# Sequence variants of a nanobody against a Bacillaceae TPP-binding domain protein

The target was a thiamine pyrophosphate (TPP) enzyme TPP-binding domain-containing protein from Bacillaceae, and the binder was a nanobody (VHH).

Target sequence: MMSRMDALKVLYTYTENIPVISSCGNTSREWASLGRRDNHLYMVDTMGLTPSVAIGVSLAIEDSGFKKCIGIEGDGGVLMNPNSLASASYLQPEKWLLIVFDNGCFGSTGGQTSFASKIDIAGVARGFQLETLAVDNLEDFEKAVVTGLEAEGPFVIHAKINQENHKATFINDDPAVLAYKFSSFIEGEK

Starting nanobody sequence: QVQLQESGGGLVQAGGSLRLSCAASGYSSSTDIVAWYRQAPGKEREFVAAIFWRGRLSYADSVKGRFTISRDNAKNTVYLQMNSLKPEDTAVYYCAAWDDSGGRSYSYWGQGTQVTVSS

Backbone model:
Amino acid sequence: MMSRMDALKVLYTYTENIPVISSCGNTSREWASLGRRDNHLYMVDTMGLTPSVAIGVSLAIEDSGFKKCIGIEGDGGVLMNPNSLASASYLQPEKWLLIVFDNGCFGSTGGQTSFASKIDIAGVARGFQLETLAVDNLEDFEKAVVTGLEAEGPFVIHAKINQENHKATFINDDPAVLAYKFSSFIEGEK
Amino acid sequence: QVQLQESGGGLVQAGGSLRLSCAASGYSSSTDIVAWYRQAPGKEREFVAAIFWRGRLSYADSVKGRFTISRDNAKNTVYLQMNSLKPEDTAVYYCAAWDDSGGRSYSYWGQGTQVTVSS
């Protein structure tokens, strides 16, 4: 079973000019450790909102040259706010790609067992009528990413990962500065 | 267990048309995605078109308006109609499918069919 960091390294090679919203905690820290980019928004101190923020960005870039907005969320974050999946299903944002990393726990909150160890996250997403691929190794994850980046969304990738956490520094940036850099990048490319 | 077989490739002059077929056997579920990819010599494999479970279609920008993907569920066959072909469309075309088994999506690939567009 792949680690989150190894999957993020694969994803990183595809996202040089793609807007990416990463969930708070270990996901954002690991993502940022691969190299900060102004087109990547590292969420701080908020859980479960990443899919909704990605919906908003996907709608805002509809008439731009940007092909996609990627949200990166954990299984616990999706289960904390499944309403975001209903919004995606209703709004049908064609540029929205959601990647859900599922290790069965809340890594950023101390590794607590989440309900995802008992719940089929891909089945939940499909129940909201979202086209979804479920993968558990790097080769299939990369294939799913290529499919999700090229195909019109809304689209979900459920990526099963192990419970390893890569040690990465805390994100101490002012959230307003992070949001400004991200917004400036999006507006400059419109 | 899923097996995919492409057919319909060949040599055609620029501006011409070809129709590729991808026949599938051994499918275990109805939650499938079927896609066409292509790989030119010395280049990475790239996405061409997909047809999703609900019939939604998606195309790469380079083929929009020229290529059409369709499905005949009775024959378990997906087609790629390629019109207004350009030399840049020369590649080995691969059919790929995602099929669910045991709570996981598996990708399956055909052997590929050569399309050559002469100028």

The site comprised target strand residues T132 to V135 and F155, helical residues including R126, K143 and T147, and loops bearing the acidic E131, D136 and E152. In the starting model, binder I33 (CDR1) and W98 (CDR3) covered the hydrophobic surface around target L133. CDR2 faced target E131 and E152, while CDR3 ran alongside A134 and formed salt bridges with R126, D136 and D140.

All structures and binding effects described here were computed, and none was measured experimentally. Numbering is sequential along each chain and follows no antibody scheme. Each step mutated the parent, meaning the best nanobody up to that point, and was compared with it.

## 1. R104Y

R104Y left predicted binding about the same, and the starting design remained the parent. The CDR3 arginine had formed salt bridges with target D136 and D140, whereas tyrosine lay against V135, D136 and K160. Binder F52 also lost contact with target A151. The new packing may have roughly compensated for the lost charge pairing.

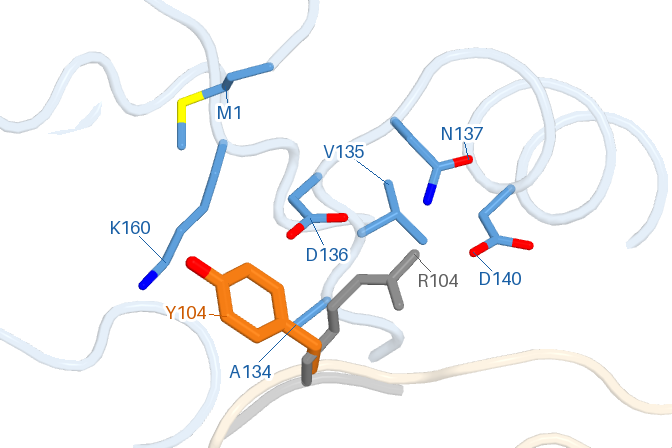
R104Y, with the old side chain in gray, the new one in orange, and target residues including D136, D140 and K160 in blue. Here and below, any dashes link polar atoms that lie close in one sampled model; the discussion ignores those that don't recur across predictions.

## 2. R56K

The R56K variant was predicted to bind better and became the parent. In CDR2, arginine had paired with target E131 and hydrogen-bonded to the backbone of E152 and G153. Lysine retained only the G153 bond but added one to Q92. Binder W53 now engaged target E131 through packing and a main-chain hydrogen bond, binder S58 switched from the backbone of target E152 to that of E150, and binder S107 lost its bond to target K143. The smaller cationic group may have let the loop settle more favorably around E131.

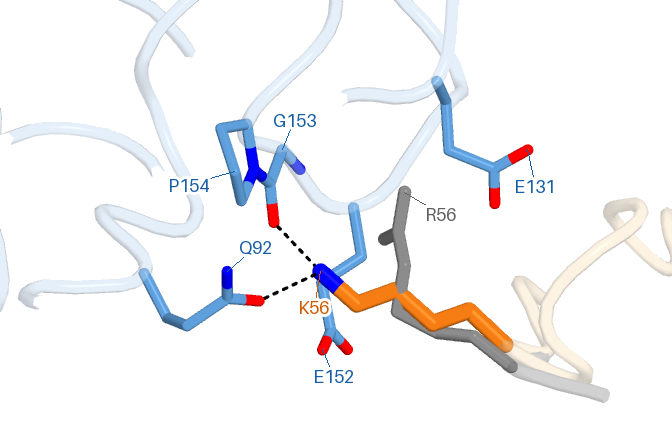
R56K beside target Q92, E131, E152 and G153.

## 3. R54W+S58T+S107T

Predicted binding was far worse with R54W+S58T+S107T, and the variant was discarded. In the parent, binder S58 had bonded to the backbone of target E150, while R54 only grazed target Q129 and E131, and S107 was similarly peripheral to D140 and K143. The variant could not be placed reliably on the target. Crowding of CDR2 by the indole or the threonine methyl group was possible, but no mutation could be singled out.

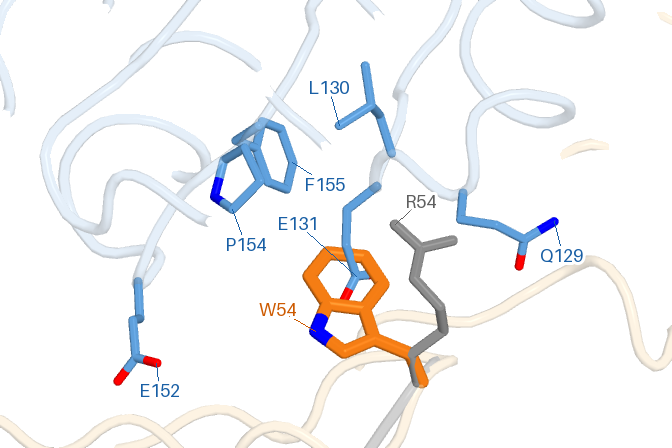
R54W laid onto the parent's pose, near target Q129, L130 and E131.

## 4. W53K+K56V+D100Q

W53K+K56V+D100Q was predicted to bind far worse and was not retained. The mutations replaced the aromatic ring resting on target L130 and E131, the lysine bonded to Q92 and G153, and the aspartate paired with R126. No dependable model of the complex emerged, so the new contacts were unknown. Disturbing CDR2 and CDR3 together may have removed too much support.

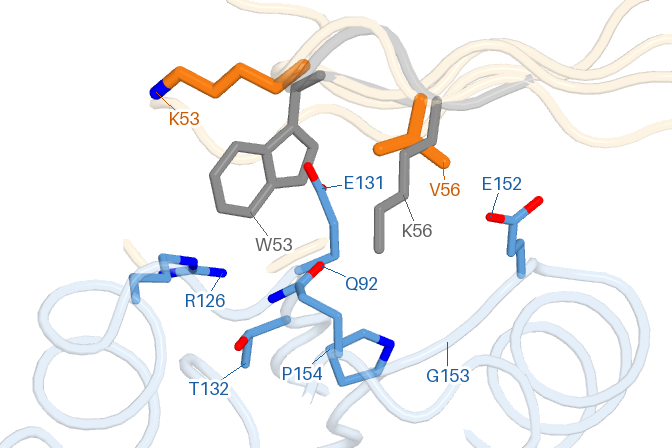
W53K and K56V with target Q92, R126, E131 and G153.

## 5. F52K+D100Y+R104N

With F52K+D100Y+R104N, the nanobody was predicted to bind far worse, and the parent stood. Binder F52 had covered target E131, A151 and F155; lysine kept the E131 contact and bonded to the E152 backbone. Binder Y100 traded the R126 salt bridge for packing against target A122 and R126 and a hydrogen bond to D120. Binder N104 replaced its salt bridge with hydrogen bonds to target D136 and K160.

Although contacts appeared elsewhere, binder K56 and S58 lost their bonds to the target backbone. Placing a charge beside a hydrophobic patch was one plausible cost, but the step did not isolate it.

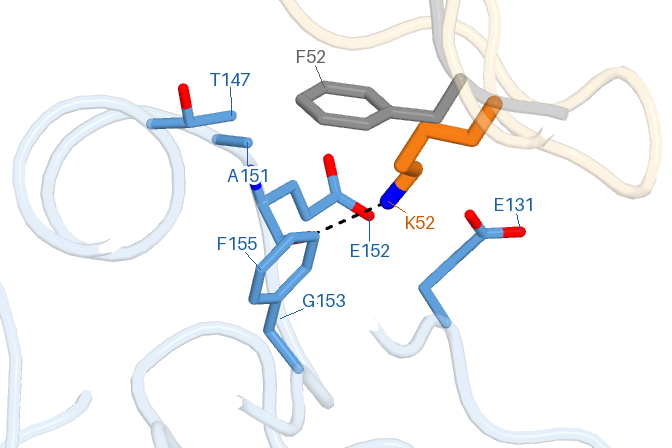
F52K among target E131, A151, E152 and F155.

## 6. S105D

The single mutation S105D made predicted binding far worse and was rejected. This CDR3 serine had fitted closely against target L133 and A134, hydrogen-bonding to R126 and, through both main chain and side chain, to the A134 backbone. The variant had no trustworthy bound arrangement. Aspartate is larger and, when ionized, cannot donate a side-chain hydrogen bond, so it probably suited this close approach poorly despite the nearby arginine.

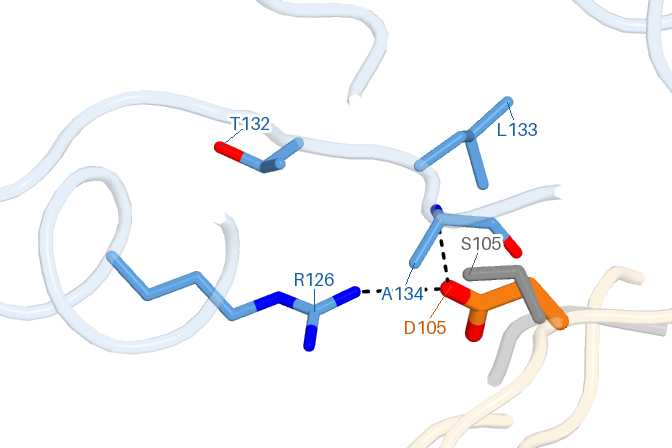
S105D alongside target R126, L133 and A134.

## 7. I33L

I33L was predicted to bind worse, so isoleucine was kept in CDR1. Both isomers contacted target L133 and F155, and the differences lay elsewhere. Binder D32, Y37 and F47 gained contacts with target R126, T147 and A151, respectively, while binder W53 disengaged from target E131 and binder K56 from target Q92. The altered branching may have shifted the nanobody at the expense of CDR2.

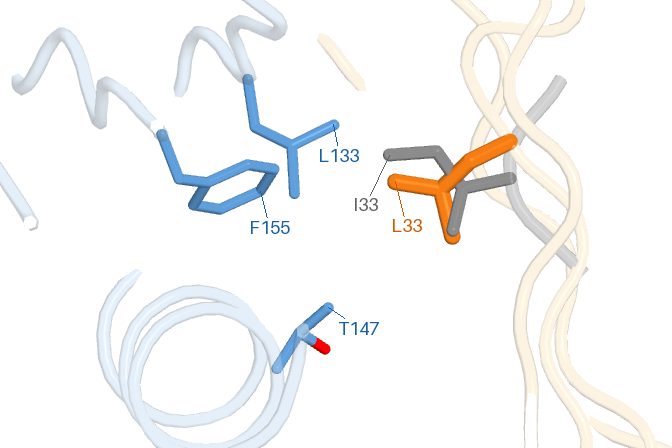
I33L facing target L133, T147 and F155.

## 8. F52T+D100S+R104Y

The combination F52T+D100S+R104Y was predicted to bind far better, and all three mutations were carried forward. Binder T52 kept the contact with target E131 but relinquished A151 and F155, and binder S58 now lay against A151. Binder S100 held target R126 by a hydrogen bond in place of a salt bridge, while Y104 exchanged charge pairing with target D136 for packing along A134, V135 and D136. Binder K56 lost its bond to target G153, and W98 its contact with target V135.

Small hydroxyl-bearing residues may have eased the fit, and neutral groups generally cost less to desolvate than charged ones. R104Y alone had made little difference in step 1, so the gain presumably depended on the other mutations or on the changed background.

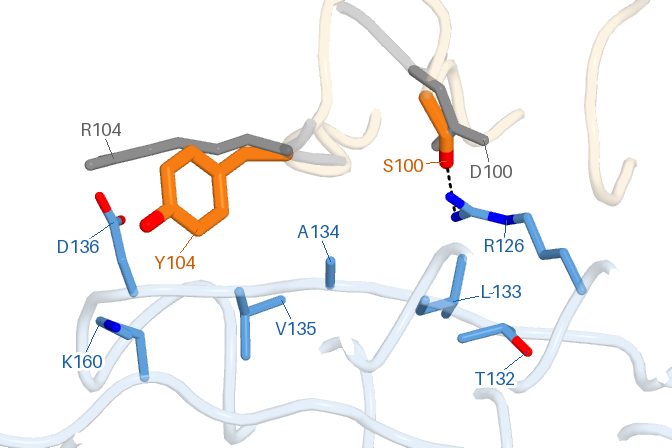
R104Y and D100S with target R126 and the segment from T132 to D136.

## 9. W53M

W53M yielded a new parent that was predicted to bind better. Tryptophan had rested against target Q129; methionine gave up this contact and preserved the hydrogen bond from its own backbone to E131. The contacts did not explain the gain, although a flexible side chain might have been easier to accommodate in CDR2.

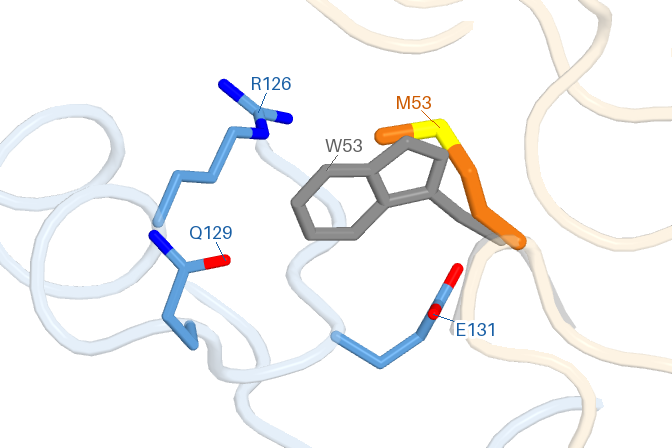
W53M near target R126, Q129 and E131.

## 10. R54S+Y104F+S107R

R54S+Y104F+S107R produced no clear change in predicted binding and was not adopted. Binder S54 lost the arginine's interactions with target Q129 but kept the main-chain bond to E131. Binder F104 covered the same stretch as tyrosine and also reached target K160, while position 107 exchanged a marginal contact with target K143 for one with T147. This suggested that neither the arginine at 54 nor the hydroxyl at 104 was essential.

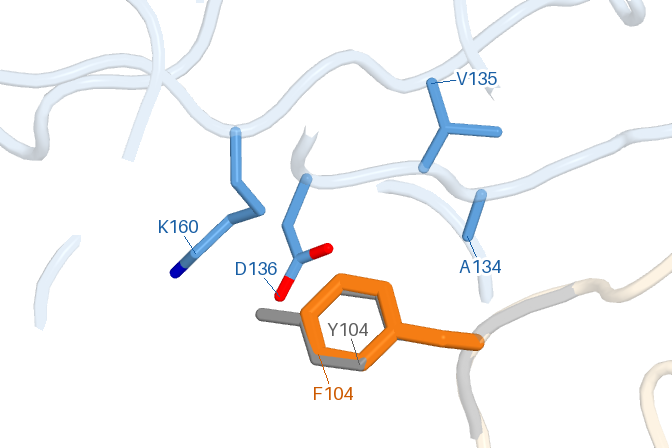
Y104F against target A134, V135, D136 and K160.

## 11. S107L

The S107L variant was predicted to bind about as well as the parent, which was retained. Leucine lay against target K143, which serine had scarcely reached. Added nonpolar contact with a flexible lysine at the rim of the site appeared to be worth little.

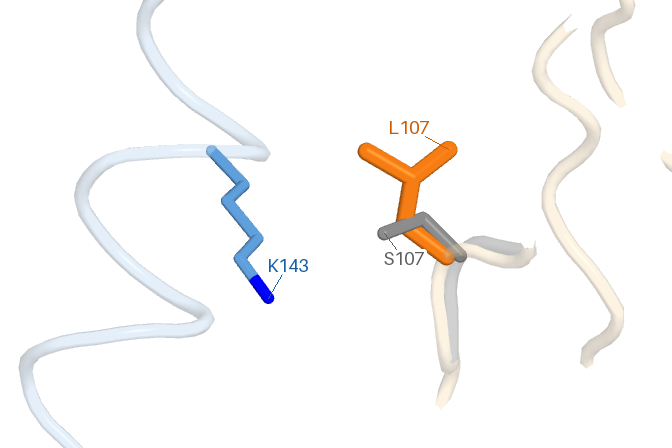
S107L next to target K143.

## 12. L57K

Predicted binding was essentially unaltered by L57K, and leucine stayed. Either side chain at this CDR2 position only brushed target E152. Lysine formed no salt bridge with it, suggesting that mere proximity to an acidic loop was not enough to make a positive charge useful.

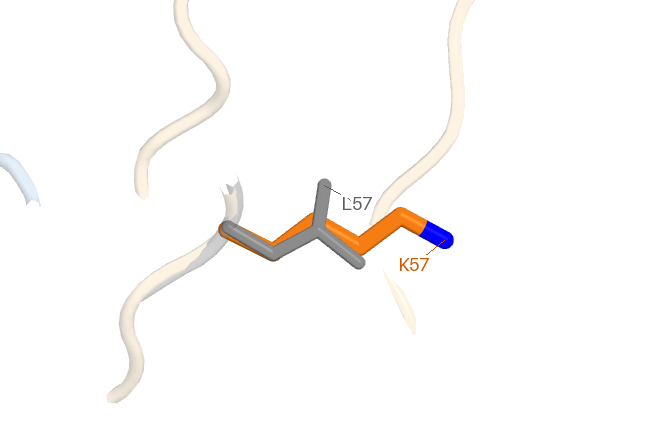
L57K, with no target residue close enough to be drawn.

## 13. T52N+G103P+S107R

T52N+G103P+S107R was predicted to bind much like the parent and did not replace it. Asparagine, like threonine, sat against target E131, and binder positions 103 and 107 remained peripheral. Binder M53 gained packing with E131 as R54 lost its main-chain bond to that residue, and binder I33 lost contact with target L133. These shifts were either minor or mutually compensating.

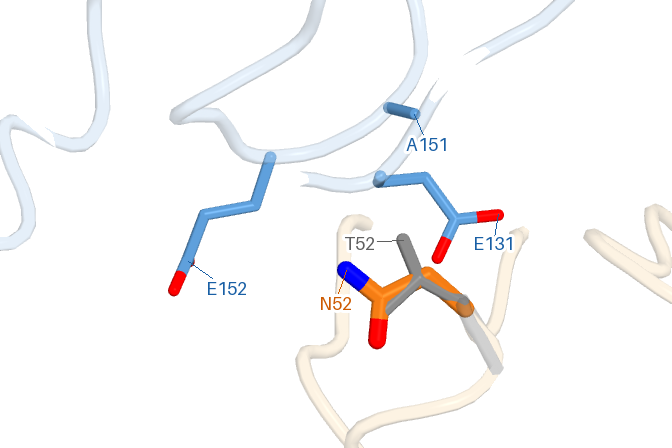
T52N beside target E131, A151 and E152.

## 14. S58D

After S58D, the nanobody was predicted to bind far worse, and serine was kept. Its hydroxyl had bonded to the backbone of target E150 while the residue nestled against A151. Aspartate made only glancing contact with E150, A151 and E152. The likely explanation was the loss of a hydrogen-bond donor, compounded by repulsion from the flanking glutamates.

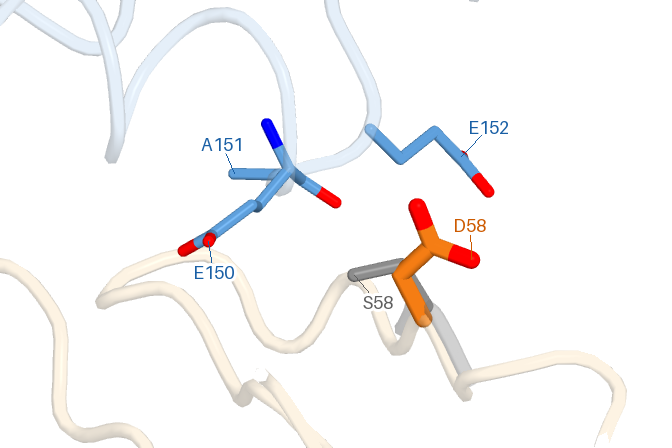
S58D opposite target E150, A151 and E152.

## 15. M53Y

M53Y was neutral for predicted binding, leaving the parent in place. Tyrosine preserved the main-chain hydrogen bond to target E131, which gained packing from binder R54 and lost it from I33. Because this aromatic residue was tolerated, any disadvantage of tryptophan in step 9 more likely reflected its size or shape than its aromatic character.

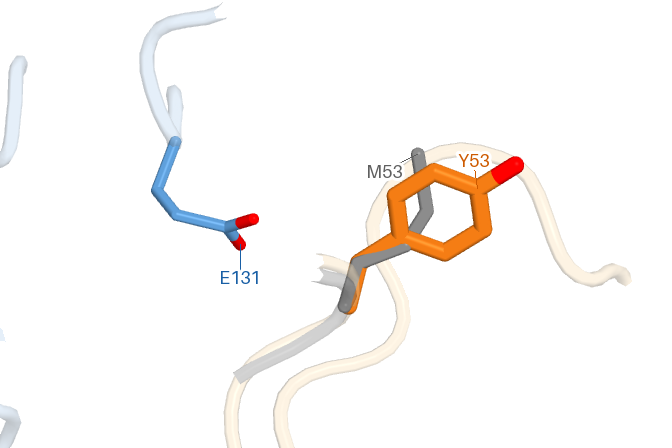
M53Y adjacent to target E131.

## 16. T52V+R54P+L57V

The T52V+R54P+L57V variant was predicted to bind far worse and was set aside. Binder V52 added contact with target A151, V57 remained marginal, and K56 regained its bond to target G153. Binder P54, however, lost the interactions with target Q129 and E131, and the neighboring M53 also lost its backbone bond to E131. Proline lacks an amide hydrogen and restricts loop geometry, which made it the likeliest cause, although it was not tested alone.

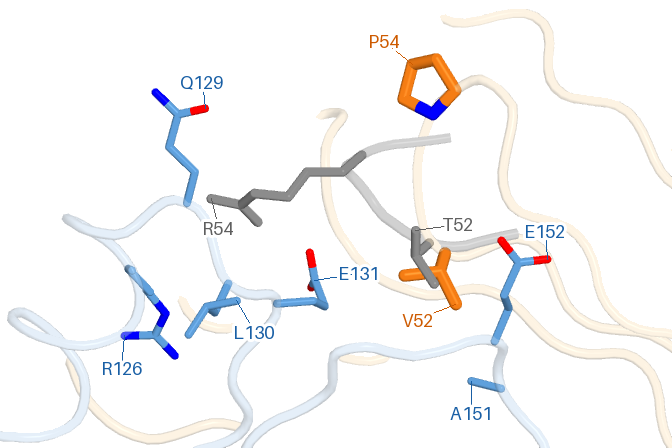
T52V and R54P with target Q129, E131 and A151.

## 17. S100T

S100T made no appreciable difference to predicted binding and was not carried forward. Serine had hydrogen-bonded to target R126, whereas threonine only skirted R126, T132 and L133. That bond therefore seemed dispensable, and was unlikely by itself to account for the gain in step 8.

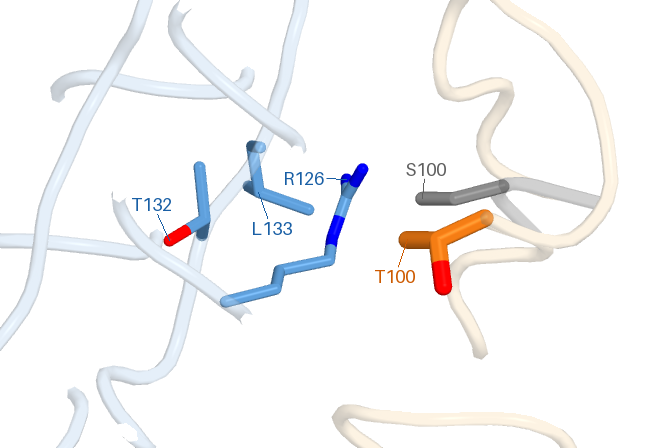
S100T near target R126, T132 and L133.

## 18. T52N+R54N+S107Y

T52N+R54N+S107Y was predicted to bind worse than the parent and was rejected. Binder N52 gained hydrogen bonds to target E131 and the E152 backbone, and Y107 leaned on target K143. Against this, binder N54 lost the bonds to target Q129 and E131, and I33 withdrew from target E131, L133 and F155. Since T52N and larger residues at 107 had been tolerated in other variants, the loosening at binder positions 54 and 33 was the more plausible cost.

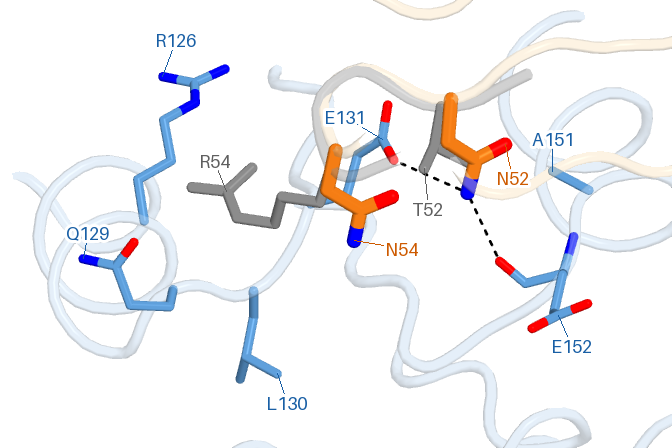
T52N and R54N around target Q129, E131 and E152.

## The final design and the requirements of the site

The best design was that of step 9. It carried F52T+W53M+R56K+D100S+R104Y and was predicted to bind far better than the starting nanobody, with a confidently modelled interface.

Final nanobody sequence: QVQLQESGGGLVQAGGSLRLSCAASGYSSSTDIVAWYRQAPGKEREFVAAITMRGKLSYADSVKGRFTISRDNAKNTVYLQMNSLKPEDTAVYYCAAWDSSGGYSYSYWGQGTQVTVSS

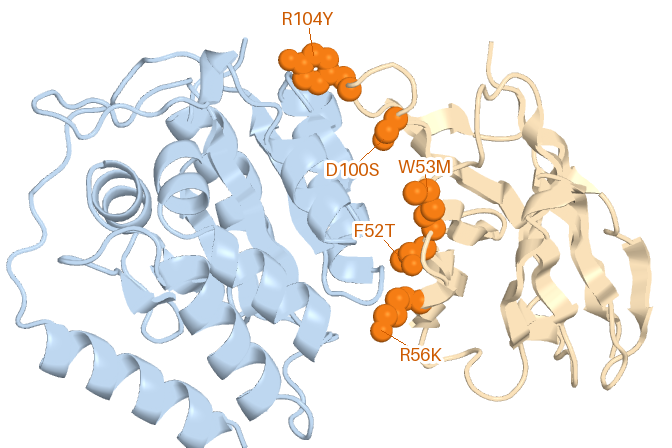
The whole final complex, with the target in pale blue, the binder in pale orange, and side chains that differ from the start as orange spheres.

The predictions favored a hydrophobic center, with binder I33 against target L133 and F155, and binder W98 against target L133, K143, A144 and T147. Isoleucine was preferred to leucine at 33, whereas the role of W98 was inferred from contacts alone. In CDR3, the favored arrangement had serine at 105 bonded to the target A134 backbone, an aromatic ring at 104 along A134 to D136, and a small neutral residue at 100 near R126.

In CDR2, the predictions favored a small polar residue at 52, methionine or tyrosine at 53, and a backbone at 53 and 54 able to hydrogen-bond to target E131. Lysine at 56 reached target Q92, and serine at 58 held the target E150 backbone. Binder positions 57 and 107 offered little to gain. The models argued most directly against aspartate at 58 or 105, where serine met the target main chain, and, on the weaker evidence of combined mutations, against proline at 54 and lysine at 52.